Target: mitochondrial glutaredoxin-2

Target sequence: MGKEQARKIVEEAITKDKVVVFSKTYCPYCKMAKGSLDKVGAKYVVIELDNRNDGGAIQDALAEITGARTVPRVFISGKCIGGGSETQNLEKSGQLATMVA

Starting minibinder sequence: SIKEFFSRLDKKFKEAIAEIAKISPKIAADLAEDMKMMLDFYYNQLVENGIEELSPEQQERAARLLQDFFNKELADSLRNQ

Computed backbone of the complex, before any changes:
Amino acid sequence: MGKEQARKIVEEAITKDKVVVFSKTYCPYCKMAKGSLDKVGAKYVVIELDNRNDGGAIQDALAEITGARTVPRVFISGKCIGGGSETQNLEKSGQLATMVA
Amino acid sequence: SIKEFFSRLDKKFKEAIAEIAKISPKIAADLAEDMKMMLDFYYNQLVENGIEELSPEQQERAARLLQDFFNKELADSLRNQ
């Protein structure tokens, strides 16, 4: 998988859907981010990188686009809001509900 | 204290990552970033809830969860080589 194709996949996903979570199925932080989104009633798309052959390339592209390769990488309206900690903080403050409304 | 516990875990994972760096510096660097995030996140979550100590059982559970995450990330990284 080339860098250009992986970057295109990320850019298309975050443009297509309002809320996108790049995730791995076994990651506790990914589960927490999804939990915060569930609590505010968000509709979100999940891309499980550990279930894809190109998962590593996508993760590298996320590092280039956002400055961090770690999952979760949460996007709202095309903008990365951070990972699990930032999503939870926004949920606790009530801001997450506004952002996904 | 949770500070001492997480310091010991950090040292343990840094030592394991140093061995991985002999094989793949990129995988080691990626794991270091992942483990830093995991350790910081769990530590900060405990601090936010006012927790200063973990029982031996709680420490053992946390260590197992972190080790399982490390092993799965390593396996995933090797598969994507």
């Amino acid at each position: 998988m080339g860098k250009e194709q992986a970057r295109k996949i990320v850019e298309e996903a975050i443009t297509k859907d309002k809320v996108v979570v790049f995730s791995k199925t076994y990651c506790p932080y990914c589960k927490m981010a999804k939990g915060s989104l569930d609590k505010v009633g968000a509709k979100y798309v999940v891309i499980e990188l550990d279930n894809r052959n190109d998962g590593g390339a996508i993760q590298d592209a996320l590092a280039e686009i956002t400055g961090a390769r770690t999952v979760p990488r949460v996007f709202i309206s095309g903008k990365c809001i951070g990972g699990g900690s930032e999503t939870q903080n926004l949920e606790k403050s009530g801001q997450l509900a506004t952002m996904v409304a | 204290s949770i500070k001492e516990f997480f310091s010991r875990l950090d040292k343990k994972f840094k030592e394991a990552i140093a061995e991985i760096a002999k094989i793949s510096p990129k995988i080691a660097a990626d794991l270091a970033e992942d483990m830093k995030m995991m350790l910081d996140f769990y530590y900060n979550q405990l601090v936010e809830n006012g927790i200063e100590e973990l029982s031996p059982e709680q420490q053992e559970r946390a260590a197992r969860l972190l080790q399982d995450f490390f092993n799965k990330e390593l396996a995933d990284s090797l598969r994507n080589q």

Every structure and effect described here comes from computational prediction, not from measurement.

## Design 1

Changing binder methionine 37 to tyrosine, leucine 39 to histidine and lysine 72 to tyrosine is computed to be unfavorable. In the starting design, Met37 rests against target Tyr29 and Thr70, Lys72 lies on target Tyr26, and Leu39 has no consistent partner. The variant cannot be placed reliably on the target, so crowding by the new rings is only a guess. The starting design remains the running best.

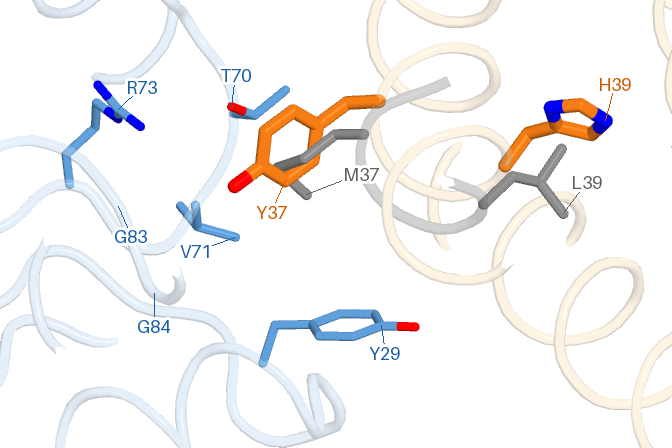
Methionine 37 to tyrosine and leucine 39 to histidine, with old side chains gray, new ones orange, and target residues including Tyr29, Thr70 and Val71 blue. Dashes in these pictures mark polar contacts in a single prediction; the text follows the consensus of the predictions, so the two can differ.

## Design 2

Binder phenylalanine 41 to tryptophan, lysine 72 to histidine and aspartate 76 to leucine give a predicted loss. Phe41 sits against target Tyr29, Met32 and Ser85, where a larger ring may fit poorly. Leucine also cannot keep Asp76's salt bridge to target Lys24. The new contacts are uncertain.

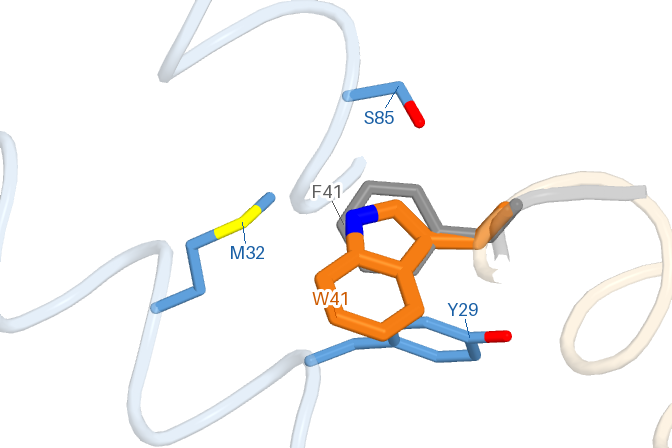
Phenylalanine 41 to tryptophan, overlaid on the earlier pose by target Tyr29, Met32 and Ser85.

## Design 3

The binder takes tyrosine 42 to arginine, lysine 72 to leucine and glutamate 73 to leucine, for a predicted loss. Tyr42 only grazes target Pro28, but Glu73 pairs with target Lys24 and hydrogen-bonds to target Tyr26. Leucine can do neither, which may help explain why no dependable arrangement emerges.

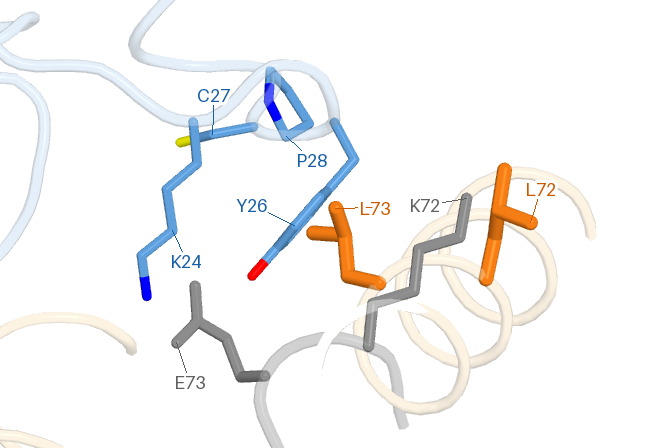
Glutamate 73 and lysine 72 to leucine, overlaid on the earlier pose by target Lys24 and Tyr26.

## Design 4

Together, binder leucine 39 to threonine and lysine 72 to valine are computed to be unfavorable. Valine may be too short to reach target Tyr26 as Lys72 does. Both new residues also branch close to the backbone, which tends to weaken helices. Without a trustworthy model of the complex, both ideas stay open.

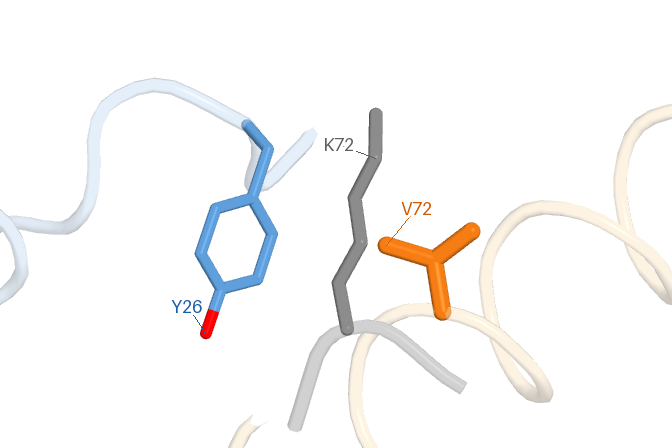
Lysine 72 to valine, overlaid on the earlier pose by target Tyr26.

## Design 5

Binder glutamate 48 to arginine and aspartate 76 to isoleucine bring a predicted loss. The original acids form salt bridges with target Lys92 and Lys24, respectively. Reversing one charge and removing the other plausibly costs attraction, though the variant's placement is unresolved.

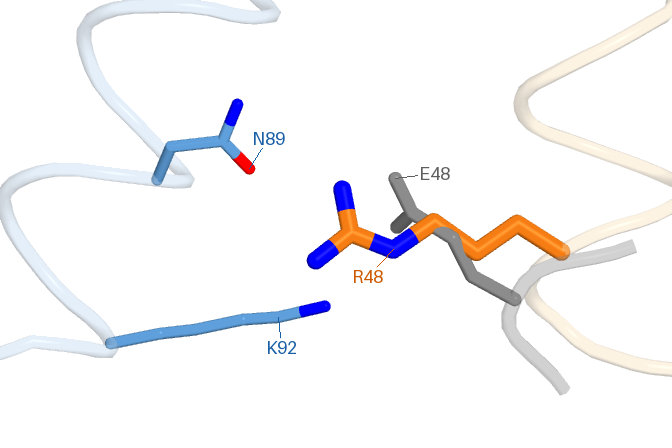
Glutamate 48 to arginine, overlaid on the earlier pose by target Asn89 and Lys92.

## Design 6

With glutamate 33 to tyrosine, methionine 38 to arginine and phenylalanine 41 to leucine, the binder shows a predicted loss. Glu33 only brushes target Arg69 and Thr70, while Met38 and Phe41 together cover target Pro28, Tyr29 and Met32. The substitutions may disturb packing on this largely nonpolar patch, but the new contacts cannot be assigned.

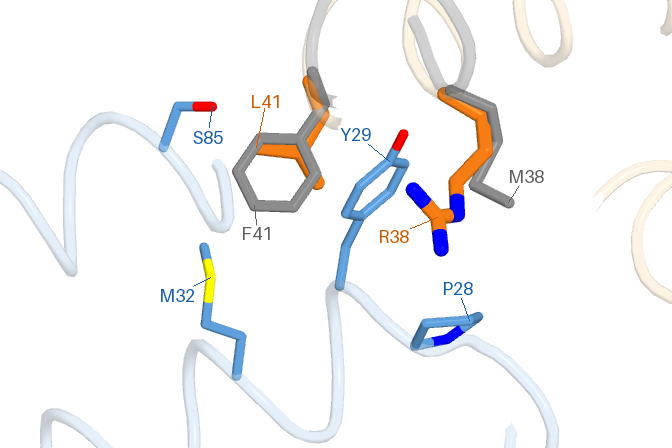
Phenylalanine 41 to leucine and methionine 38 to arginine, overlaid on the earlier pose by target Pro28, Tyr29 and Met32.

## Design 7

Combining binder aspartate 30 to glutamine, phenylalanine 41 to methionine and lysine 72 to glutamate is computed to be unfavorable. Asp30's salt bridge to target Arg69 is no longer possible, and the ring facing target Tyr29 is gone. Either could contribute to the lack of a clear binding mode.

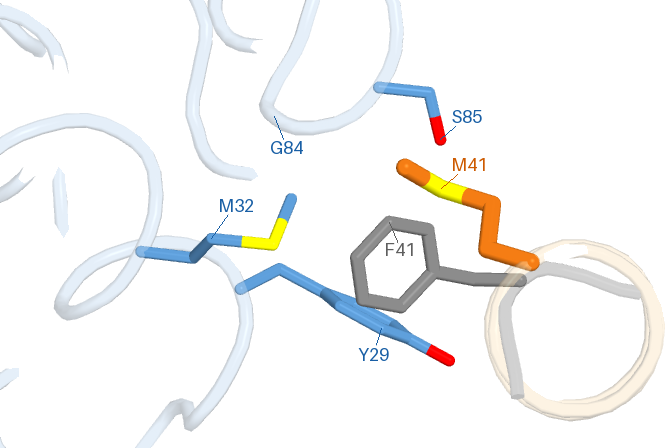
Phenylalanine 41 to methionine, overlaid on the earlier pose by target Tyr29, Met32 and Ser85.

## Design 8

Binder lysine 26 to glutamate and glutamate 73 to aspartate produce a predicted loss. Lys26 has no regular target partner here. Aspartate keeps Glu73's charge but is one carbon shorter, so it may meet target Lys24 and Tyr26 less well. The modelled complex is too uncertain to tell.

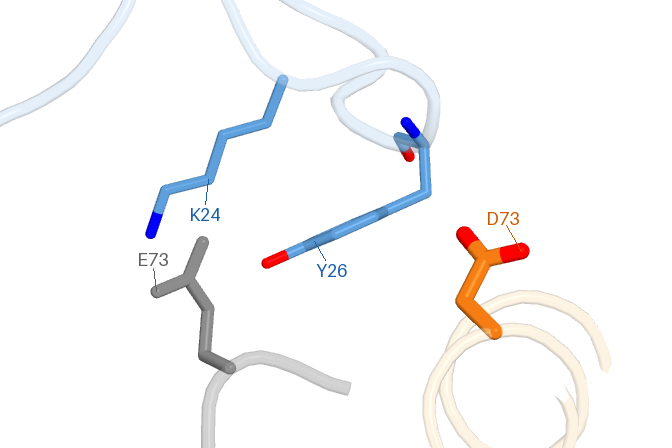
Glutamate 73 to aspartate, overlaid on the earlier pose by target Lys24 and Tyr26.

## Design 9

Switching binder aspartate 30 to lysine and aspartate 34 to serine is computed to be unfavorable. Asp30 pairs with target Arg69, and Asp34 lightly contacts target Thr70. The variant finds no convincing position, perhaps because Lys30 repels the arginine.

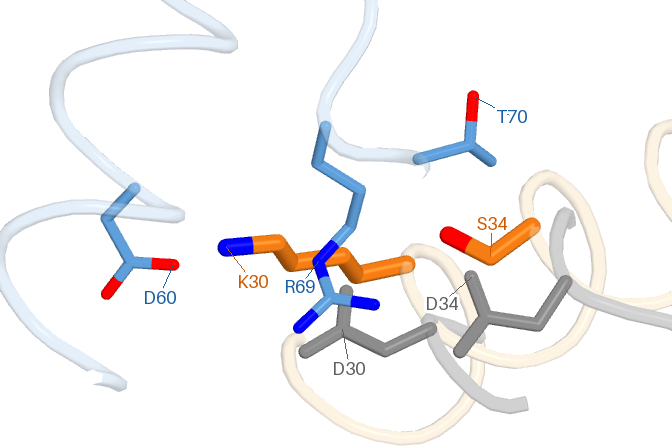
Aspartate 34 to serine and aspartate 30 to lysine, overlaid on the earlier pose by target Asp60, Arg69 and Thr70.

## Design 10

Binder glutamate 15 to leucine, methionine 37 to glutamine and lysine 72 to leucine amount to a predicted loss. Glu15, on the first helix, has no lasting target contact, while Met37 and Lys72 meet target Tyr29 and Tyr26, respectively. With no reliable placement for the variant, the contacts do not explain the result.

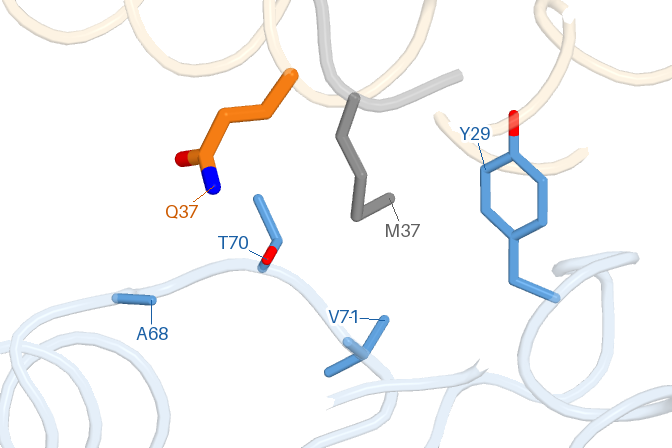
Methionine 37 to glutamine, overlaid on the earlier pose by target Tyr29, Thr70 and Val71.

## Design 11

Changing binder methionine 37 to glutamine and methionine 38 to aspartate is computed to be favorable. Gln37 still lies against target Tyr29 and adds hydrogen bonds to target Thr70 and the Val71 backbone. Both methionines' backbone hydrogen bonds with Tyr29 disappear, and Asp38 only skims target Pro28, which binder Phe69 now meets.

The amide probably suits the polar groups of this target loop. However, Gln37 also appears in design 10, so its value may depend on the accompanying substitutions. This design becomes the running best.

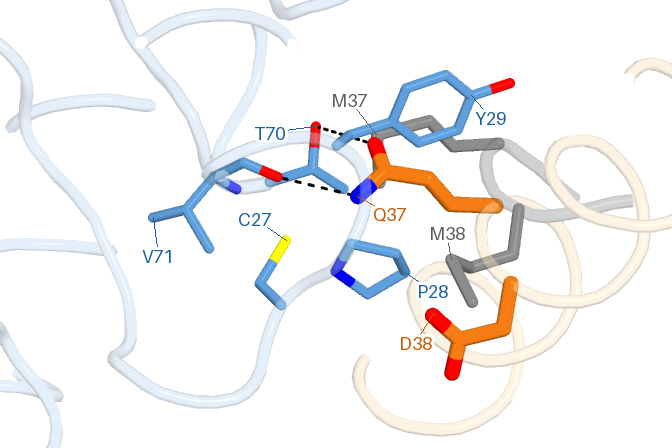
Methionine 37 to glutamine and methionine 38 to aspartate, with target Pro28, Tyr29, Thr70 and Val71.

## Design 12

Binder tyrosine 42 to aspartate and lysine 72 to tryptophan give a large predicted loss. In the running best, Tyr42 leans on target Pro28 and Lys72 on target Tyr26. A small acid may cover proline poorly, and tryptophan may be too bulky, although the new geometry is uncertain.

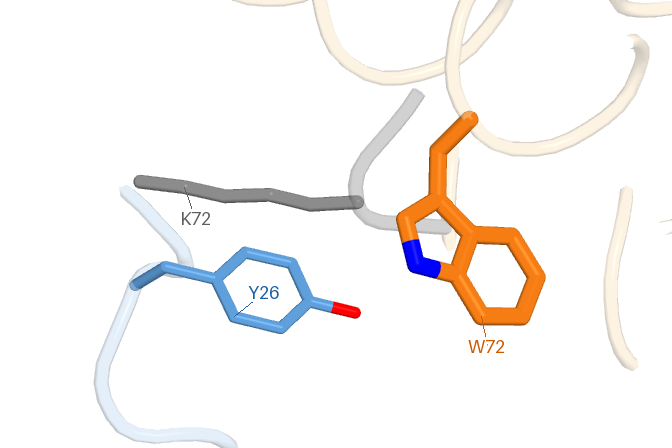
Lysine 72 to tryptophan, overlaid on the earlier pose by target Tyr26.

## Design 13

Pairing binder glutamine 37 to threonine with asparagine 80 to threonine is computed to be strongly unfavorable. Threonine is probably too short to reproduce Gln37's hydrogen bonds to target Thr70 and Val71. Asn80's contact with target Gly56 may also suffer, and no dependable structure separates the two effects.

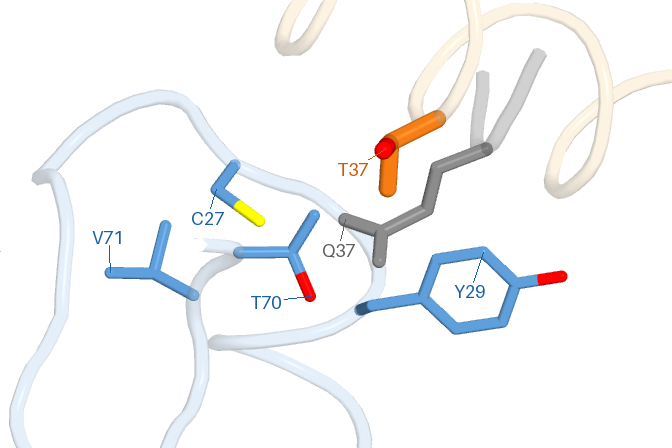
Glutamine 37 to threonine, with target Tyr29, Thr70 and Val71.

## Design 14

The binder takes aspartate 30 to tyrosine and asparagine 80 to glutamine, for a large predicted loss. Tyrosine cannot replace Asp30's salt bridge to target Arg69, and glutamine lengthens the side chain beside target Gly56. The missing charge is a plausible cause, but the binder's position is unresolved.

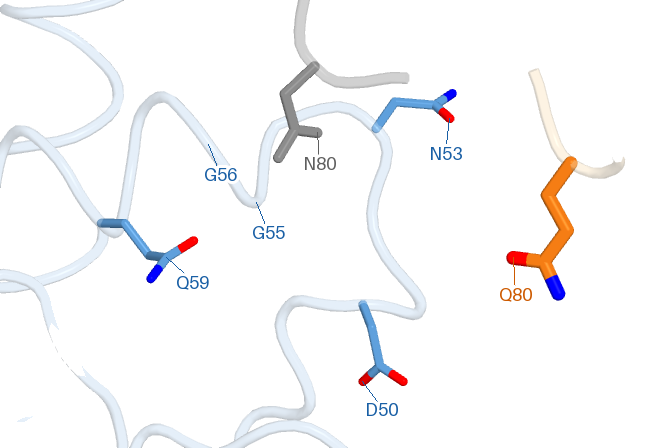
Asparagine 80 to glutamine, overlaid on the earlier pose by target Asn53, Gly55 and Gly56.

## Design 15

Binder glutamate 73 to serine and aspartate 76 to asparagine bring a predicted gain. By this stage Glu73 merely rests on target Tyr26, as Ser73 also does. Asn76 gives up the salt bridge to target Lys24 and settles against target Asp50, where a neutral amide may be more welcome than an acid.

Elsewhere, binder Asp34 takes over the bridge to Lys24 and hydrogen-bonds to Tyr26, while binder Glu33 pairs with target Arg69. The binder loses Lys26's bridge to target Asp60, along with the packing of Asp30 and Asn80 against target Arg69 and Gly56. Both substitutions join the running best.

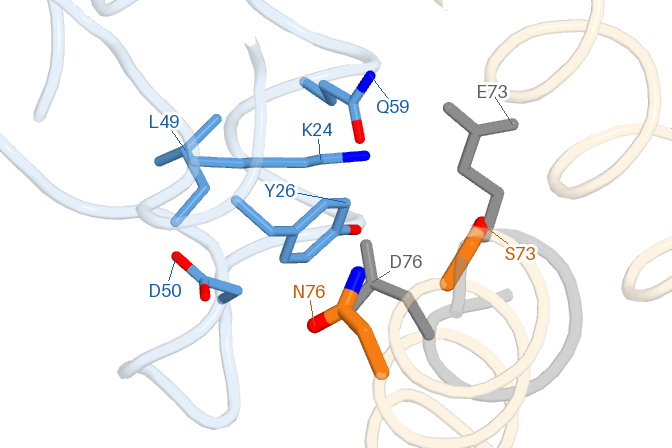
Aspartate 76 to asparagine and glutamate 73 to serine, with target Lys24, Tyr26 and Asp50.

## Design 16

Together, binder aspartate 30 to tyrosine, serine 73 to glutamate and asparagine 80 to glutamine are computed to be strongly unfavorable. Beforehand, Asp30 pairs with target Arg69, Ser73 touches target Tyr26, and Asn80 hardly reaches the target. As in design 14, no reliable complex emerges, and the lost salt bridge may contribute.

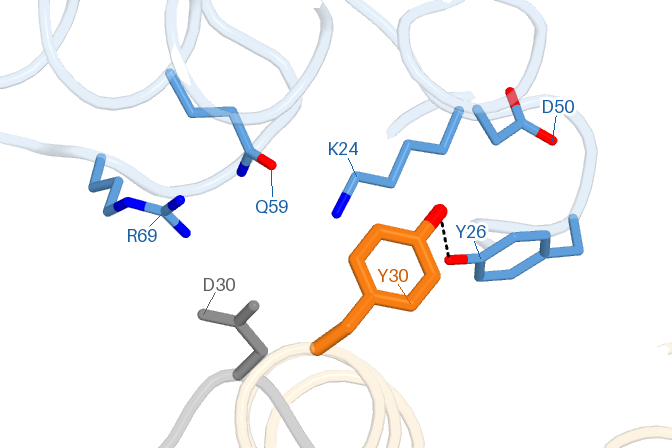
Aspartate 30 to tyrosine, with target Lys24, Tyr26 and Arg69.

## Design 17

Binder aspartate 68 to glutamate, lysine 72 to leucine and asparagine 80 to glutamine yield a predicted gain. Where Asn80 makes only glancing contact, the longer Gln80 hydrogen-bonds to the backbone of target Arg52, Gly55 and Gly56. Leu72 keeps the contact with target Tyr26, binder Glu33 now also lies against target Arg69, and position 68 still has no regular partner.

The new hydrogen bonds are the likeliest explanation, though no design isolates them. Their presence also points to Tyr30 as the more probable problem in designs 14 and 16. All three substitutions are kept.

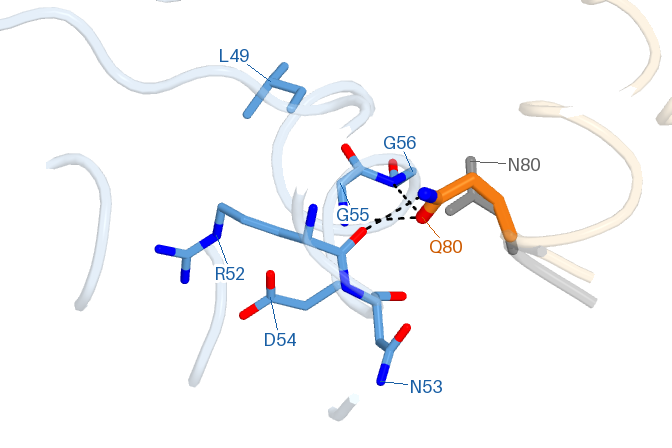
Asparagine 80 to glutamine, with target Arg52, Gly55 and Gly56.

## What the predictions favor

Design 17 is the overall best, a large predicted gain over the start that combines the substitutions of designs 11, 15 and 17.

Final sequence: SIKEFFSRLDKKFKEAIAEIAKISPKIAADLAEDMKQDLDFYYNQLVENGIEELSPEQQERAARLLQEFFNLSLANSLRQQ

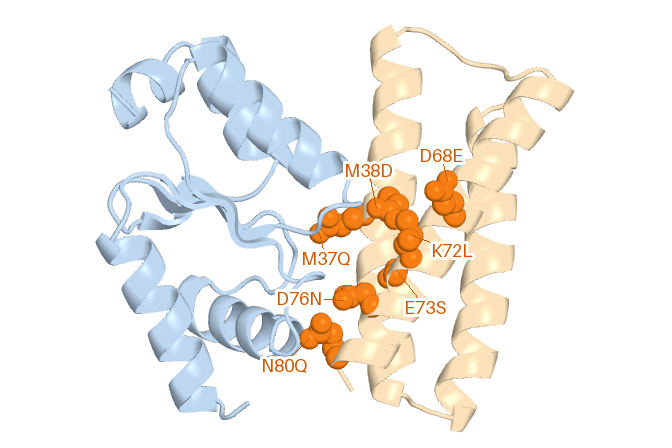
The final complex, with the target pale blue, the binder pale orange and side chains that differ from the start as orange spheres.

The predictions favor glutamines at binder positions 37 and 80, long enough to reach the target backbone at Val71 and around Gly55. They also favor nonpolar cover, with binder Phe41 and Tyr42 over the target's Pro28, Tyr29 and Met32 patch, and Leu72 on target Tyr26. Acids at binder positions 30, 33 and 34 complement target Arg69 and Lys24, while neutral Ser73 and Asn76 are preferred as a pair. Binder Asp40 adds a hydrogen bond to target Tyr29, as binder Arg79 does to target Asp50 and Asn53.

Designs that remove the acid at 30, shorten Gln37, replace Phe41 or Tyr42, or put a ring at 72 are all computed to be unfavorable. Each carries several substitutions, so these cautions are inferences. Context seems to matter too, since Gln37, Leu72 and Gln80 each appear in both predicted gains and predicted losses.